# Side-chain swaps in a nanobody designed against trigger factor

The target was the FKBP-type PPIase domain of trigger factor from Borrelia turicatae.

Target sequence: GSIVRVDFVELDDSLSEILTTKRQDFVFTVGESNNYYGFDNDIIGMKKDEEKIVEKNYGMDYKFSELANSFKRLKISLKDIKRRDIP

Starting nanobody, numbered sequentially along the chain: EVQLVESGGGLVQPGGSLRLSCAASGFTFRLSRMGWFRQAPGQEREFVALIDEGAGGTDYEDSAKGRFTISRDNAKNTVYLQMNSLKPEDTGVYFCAAVVRGSDPNTYYLYWGQGTQVTVSS

Modelled complex:
């Protein structure tokens, strides 16, 4: 899969950054199971330096219990893409 | 291409007023939420005001309530921030923001202007 480098952070209802959740220069391969928030598909089609806000509703059976039964708003900034792999 | 161009910043004495404008293009303005954020040197960009799409509702950070008014003119694709009773702590670069709906219903793209300086100083 594609290797991407992103910044991400949770936003409150006023679109302000919740700084305790901020991660910069996070590198991962799209499609691997190490993505805590599950935003792999949300970055497909993004251009370098683009910022995207994704609203997520996590069900009660979500694999990370800290997020189960919650709503989160994420700002994702695409910093780099090394290879794009479309399954 | 999305463009956001701010204007109206300047130097003003405490207690004064400024009106900021943000001319928008490259997206369907009336269907987008618009906002103003500010950044003082060495600090994070902070929320100031947000206005929902259409003739929508508004939201303000606590210190702006009663002093600032965000408004929009959908015919001119322009969002405004009327700032009254300005204080030195309002000093910073003010950025226009557009929250533009993506193709998926829970996805939005965030765009920023280049900012306009507001300085409140005696």
């Amino acid at each position: 899969g594609s290797i991407v480098r992103v910044d991400f952070v949770e936003l409150d209802d006023s679109l302000s950054e919740i700084l305790t959740t901020k991660r910069q220069d996070f590198v991962f391969t799209v499609g691997e199971s190490n993505n805590y928030y599950g935003f792999d598909n949300d970055i497909i089609g993004m251009k370098k330096d683009e910022e995207k806000i994704v609203e997520k509703n996590y069900g009660m059976d979500y694999k990370f219990s800290e997020l189960a039964n919650s709503f989160k708003r994420l700002k994702i900034s695409l910093k780099d893409i090394k290879r794009r792999d479309i399954p | 291409e999305v463009q956001l161009v701010e204007s109206g910043g300047g130097l003003v004495q405490p207690g004064g007023s400024l009106r900021l404008s943000c001319a928008a293009s490259g997206f369907t303005f009336r269907l987008s939420r618009m906002g103003w954020f500010r950044q003082a040197p060495g600090q994070e960009r902070e929320f100031v005001a947000l206005i929902d799409e259409g003739a929508g509702g508004t939201d303000y950070e606590d210190s702006a309530k009663g002093r600032f008014t965000i408004s929009r003119d959908n015919a001119k694709n322009t969002v405004y921030l009327q700032m009254n009773s300005l204080k030195p702590e309002d000093t910073g670069v003010y950025f226009c923001a557009a929250v533009v709906r993506g193709s998926d219903p829970n996805t939005y793209y965030l765009y920023w202007g280049q900012g306009t300086q507001v300085t409140v100083s005696s």

None of these nanobodies was made or assayed, and all structures and effects on binding are computed predictions.

## The CDR loops and the target strand

The first mutant, p.Tyr109His in CDR3, was predicted to be damaging relative to the starting design. Tyr109 had packed against Glu50 and Lys52 on a strand of the target, whereas the histidine mutant could not be placed reliably. The smaller, more polar ring probably covered those long side chains less well.

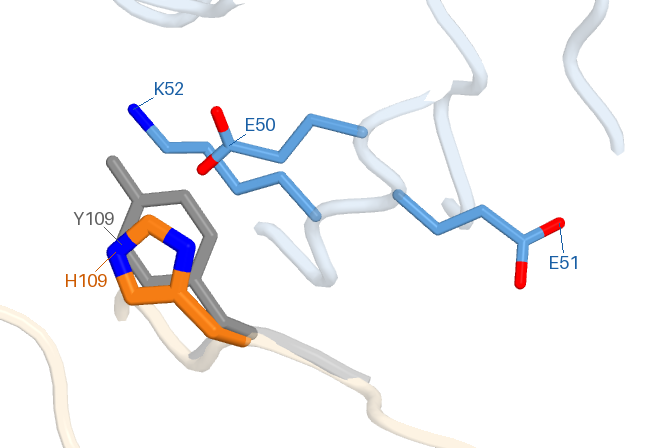
The p.Tyr109His swap, with the old side chain in gray, the new one in orange and target Glu50, Glu51 and Lys52 in blue. Here and below, any dashes link polar atoms that lie close in one sampled model; some don't hold up in repeat predictions, and the text doesn't count them.

A nearby swap, p.Thr107Asp, was predicted to be severely damaging. Thr107 had rested against target Lys52, and although aspartate might have paired with that lysine, no dependable complex emerged. The cost of bringing a carboxylate onto a largely acidic surface may have outweighed any attraction.

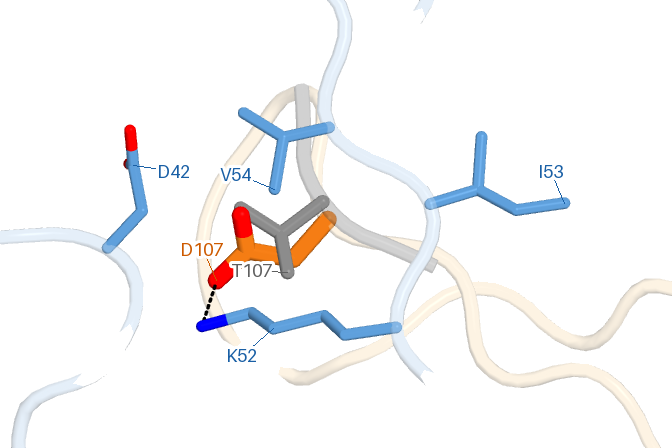
The p.Thr107Asp swap beside target Asp42, Lys52, Ile53 and Val54.

In CDR1, p.Arg30Glu was predicted to be tolerated, with essentially no change. Neither residue made a lasting contact with the target, which plausibly explained why reversing the charge mattered so little. The swap was not kept.

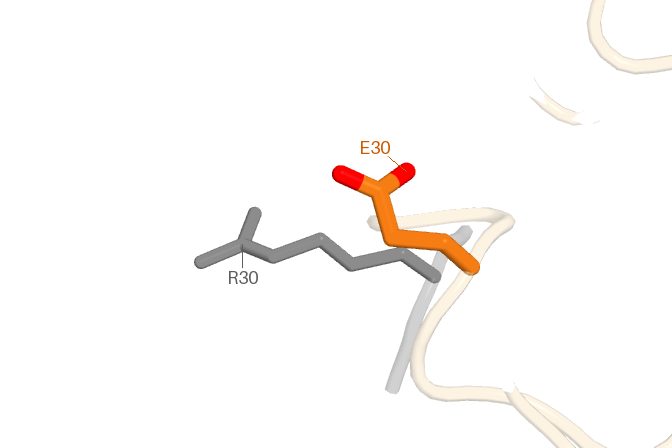
The p.Arg30Glu swap, with no target residue near enough to be drawn.

Back in CDR3, the prediction for p.Tyr109Arg was strongly damaging. The ring that had lain on target Glu50 and Lys52 was gone, and the binding mode became uncertain. A possible salt bridge to the glutamate seemed a poor substitute for a broad aromatic face.

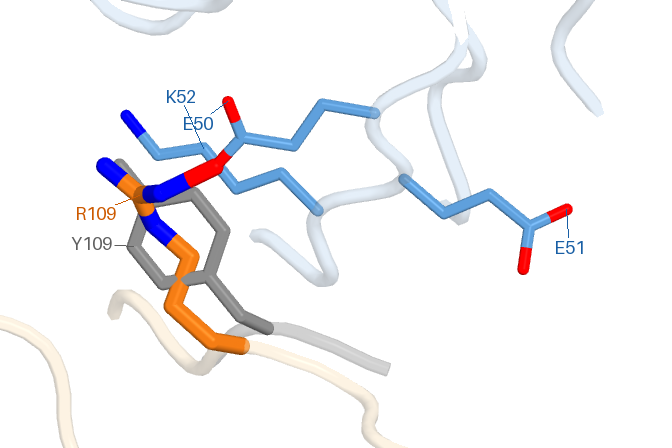
The p.Tyr109Arg swap with target Glu50, Glu51 and Lys52.

The mutant p.Tyr108Lys was predicted to be highly damaging. Tyr108 had formed a backbone hydrogen bond with the backbone of target Ile53 while packing on target Glu55. Lysine gave no credible arrangement despite complementing the glutamate's charge, suggesting that packing mattered more here than electrostatics.

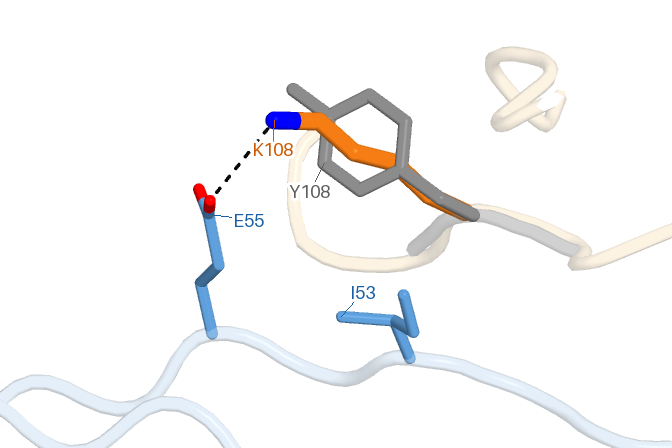
The p.Tyr108Lys swap next to target Ile53 and Glu55.

Earlier in the loop, p.Asn106Val was predicted to be damaging. Asn106 had both packed against target Glu55 and bonded to it backbone to backbone, but the valine mutant had no well-defined position on the target. Its β-branched side chain may have disfavored the conformation that this bond required.

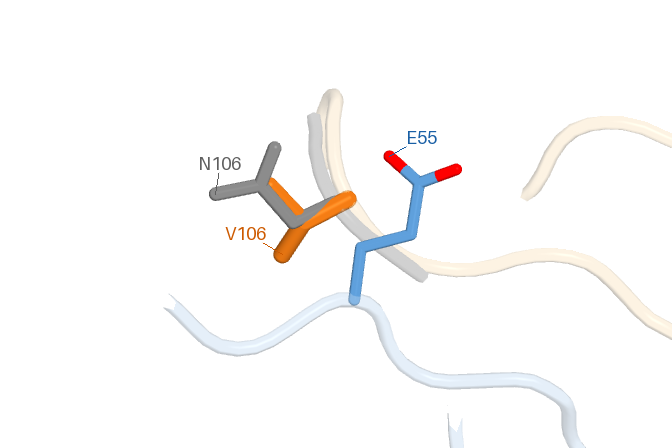
The p.Asn106Val swap beside target Glu55.

The swap p.Tyr108Phe was predicted to be tolerated, leaving the starting design as the running best. Phenylalanine preserved the backbone bond to target Ile53 and the packing on target Glu55. The tyrosine hydroxyl therefore appeared dispensable.

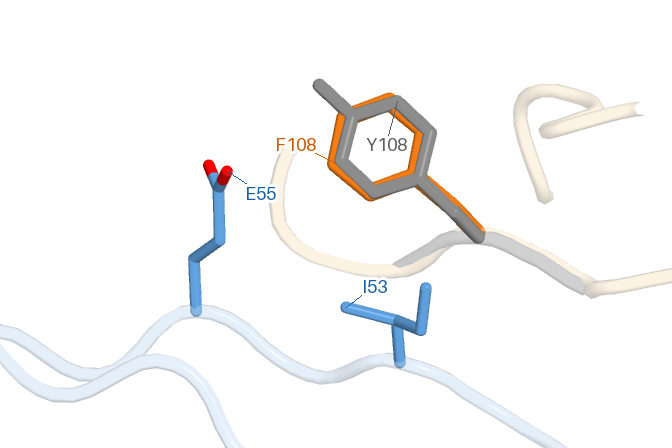
The p.Tyr108Phe swap with target Ile53 and Glu55.

Removing a side chain through p.Asn106Gly was predicted to be advantageous, and this mutant became the running best. Glycine gave up the packing on target Glu55 but retained the backbone hydrogen bond. The contacts alone did not explain the gain, although glycine's wider range of backbone angles may have let the loop meet the strand with less strain.

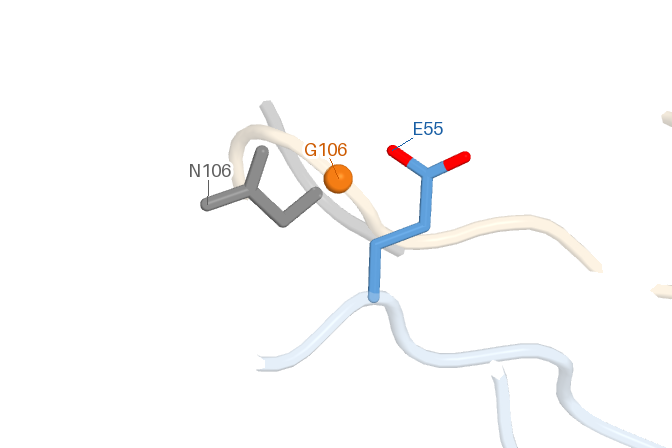
The p.Asn106Gly swap next to target Glu55.

## CDR3 side chains along the paired backbones

Made on the Gly106 background, p.Leu110Lys was predicted to be severely damaging. Leu110 had packed on target Glu51 and shared a backbone hydrogen bond with it, whereas the lysine mutant could not be modelled with confidence. The site lay near target Leu15, Ile53 and Lys75, a partly nonpolar setting that probably accommodated a positive charge poorly.

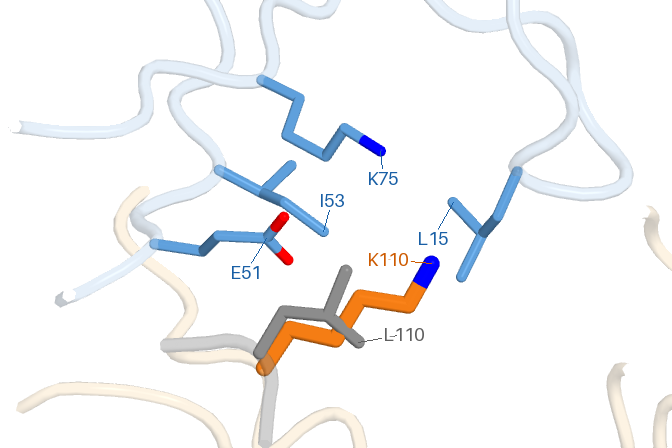
The p.Leu110Lys swap among target Leu15, Glu51, Ile53 and Lys75.

At the same position, p.Leu110Arg had a strongly damaging predicted effect. No reliable interface replaced the leucine's contacts with target Glu51. Together, the two basic mutants suggested that compact hydrophobic packing was worth more than a potential ion pair.

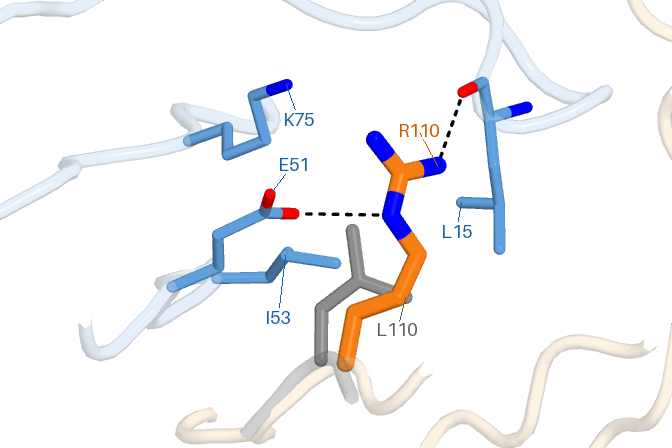
The p.Leu110Arg swap with target Leu15, Glu51, Ile53 and Lys75.

The mutant p.Tyr108Leu was predicted to be highly damaging. In the running best, Tyr108 lay against both Ile53 and Glu55 of the target, and with leucine the nanobody's placement became doubtful. Hydrophobicity alone apparently could not stand in for a flat ring.

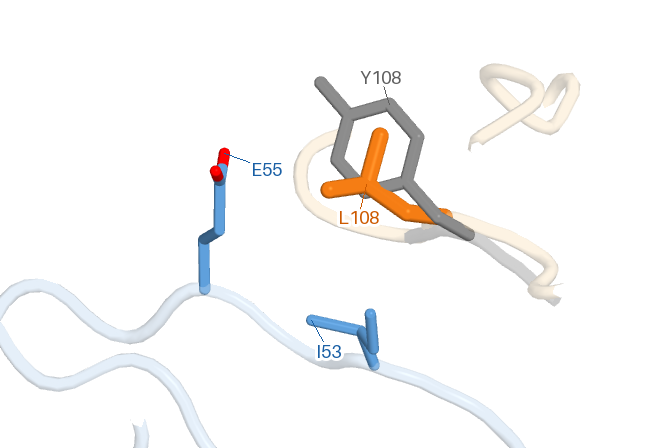
The p.Tyr108Leu swap beside target Ile53 and Glu55.

For p.Tyr108Asn, the predicted outcome was severely damaging. No convincing complex was obtained, and the short, polar amide was presumably unable to span target Ile53 and Glu55 as tyrosine had. Tyr108 was retained.

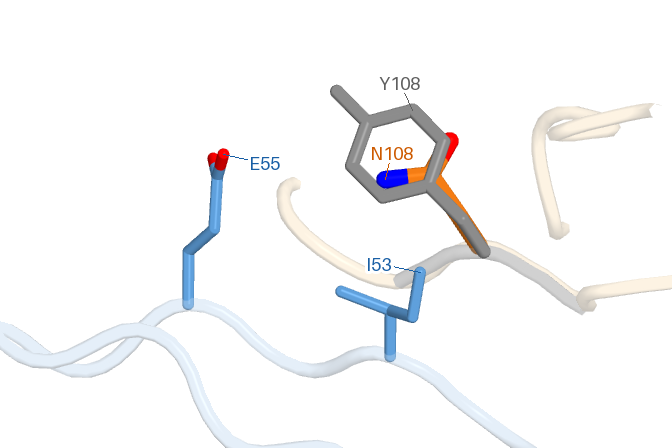
The p.Tyr108Asn swap next to target Ile53 and Glu55.

One residue along, p.Tyr109Trp was predicted to be advantageous. Tryptophan kept the packing on target Glu50 and Lys52 and also reached target Met46 in a neighboring loop. The larger indole probably buried more nonpolar surface, consistent with the poorer showing of histidine and arginine. Trp109 joined Gly106 in the running best.

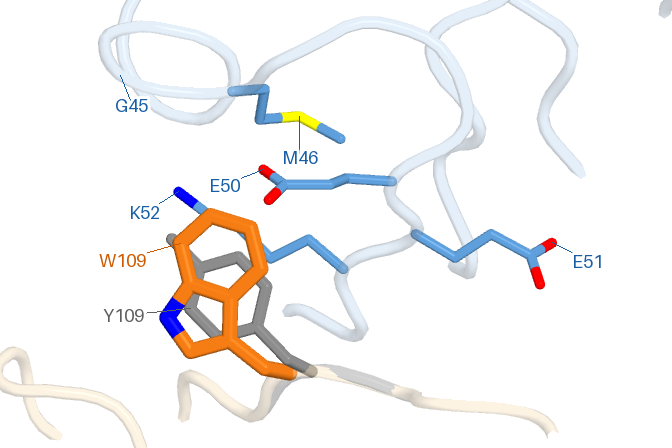
The p.Tyr109Trp swap with target Gly45, Met46, Glu50, Glu51 and Lys52.

## The CDR2 flank and the CDR3 strand

In CDR2, p.Asp59Leu was predicted to be advantageous. Asp59 had made a hydrogen bond to Ser14 in a target loop, and leucine packed against that serine instead. A carboxylate is costly to strip of water, so the bond may have contributed less than a simple nonpolar contact. The running best now carried Leu59, Gly106 and Trp109.

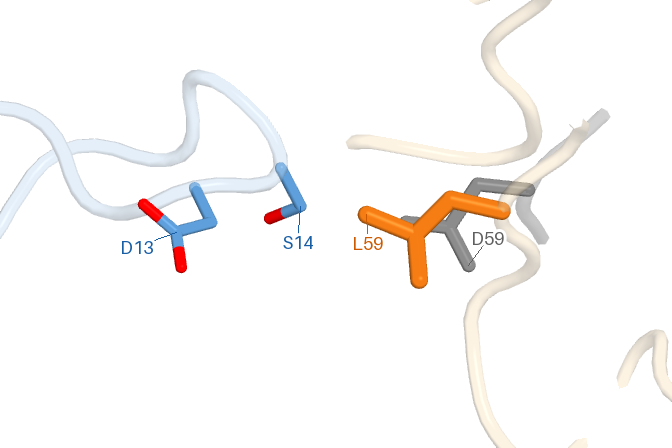
The p.Asp59Leu swap beside target Asp13 and Ser14.

Within CDR3 of that design, p.Tyr108Val was predicted to be strongly damaging. Tyrosine had still bonded to the backbone of target Ile53 and packed on that residue and target Glu55, while valine yielded no trustworthy model. Its short aliphatic side chain likely could not reproduce the ring's coverage.

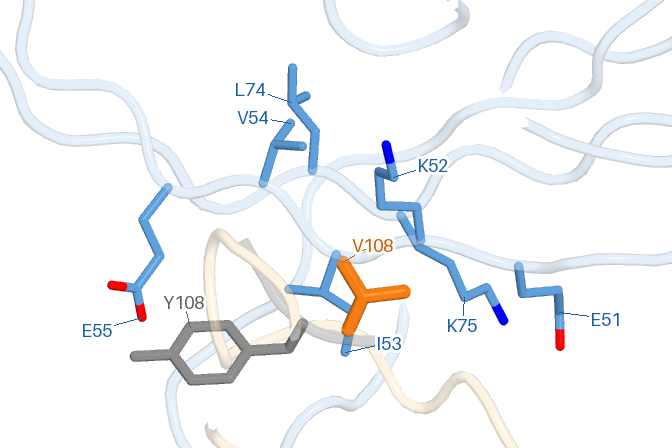
The p.Tyr108Val mutant laid onto the earlier design's pose, with target Glu51 through Glu55, Leu74 and Lys75.

The prediction for p.Gly106His was damaging, and glycine stayed. Histidine maintained the backbone hydrogen bond to target Glu55, so no lost contact accounted for the result. As with asparagine and valine, the presence of a side chain may have constrained the loop.

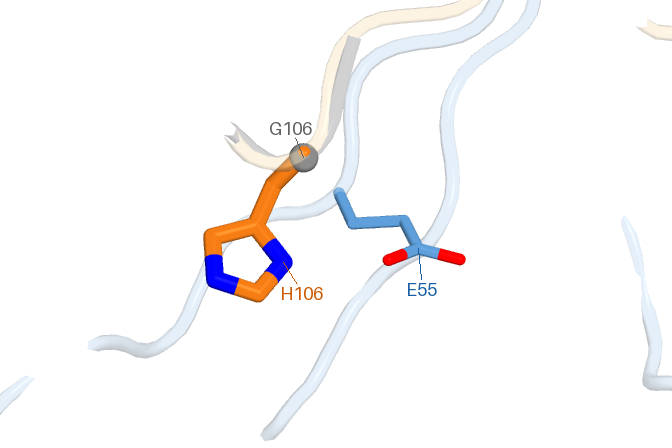
The p.Gly106His swap next to target Glu55.

The swap p.Trp109His was predicted to be severely damaging. Histidine formed a hydrogen bond to target Glu50 but lost the packing on target Met46, Glu50 and Lys52, and nanobody Leu110 also ceased to pack on target Glu51. The polar bond seemed unable to repay the loss of a large ring that may also have helped seat its neighbor.

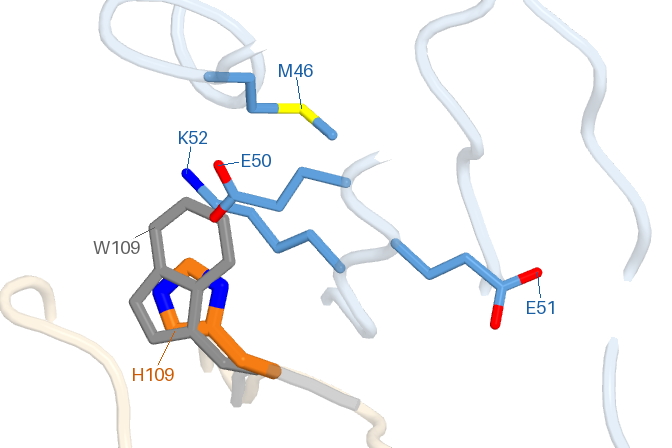
The p.Trp109His swap with target Met46, Glu50, Glu51 and Lys52.

## The interface as a whole

The best design overall combined p.Asp59Leu, p.Asn106Gly and p.Tyr109Trp. It was predicted to be far better than the starting nanobody, although its interface was modelled with only moderate confidence.

Final sequence: EVQLVESGGGLVQPGGSLRLSCAASGFTFRLSRMGWFRQAPGQEREFVALIDEGAGGTLYEDSAKGRFTISRDNAKNTVYLQMNSLKPEDTGVYFCAAVVRGSDPGTYWLYWGQGTQVTVSS

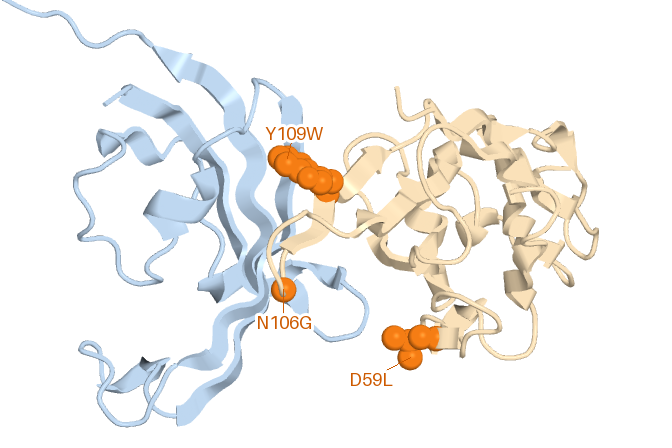
The final complex, with the target in pale blue, the nanobody in pale orange and the side chains that differ from the start as orange spheres.

The predictions favored a binder whose CDR3 paired with the target strand, with nanobody residues 106, 108 and 110 bonding through their backbones to target Glu55, Ile53 and Glu51, respectively. Among the side chains tried, they preferred glycine at 106, tyrosine or phenylalanine at 108 and tryptophan at 109. They also favored keeping Thr107, which ended up against target Val54, and Leu110, which packed on target Glu51, Ile53 and Lys75.

On the flank, leucine was preferred to aspartate at nanobody position 59, where it joined Phe47 and Leu50 around target Ser14. Framework Trp112 made a hydrogen bond to target Glu51, and framework Glu44 formed a salt bridge with target Lys22 while lying near the like charge of target Glu17. Of these supporting positions, only 59 was varied.

The predictions disfavored larger residues at nanobody position 106, a nonaromatic residue at 108, a smaller ring at 109 and every charged residue tried from 107 to 110. Although the target strand was rich in glutamate, the favored partner met it with backbone hydrogen bonds and uncharged, largely aromatic or aliphatic side chains.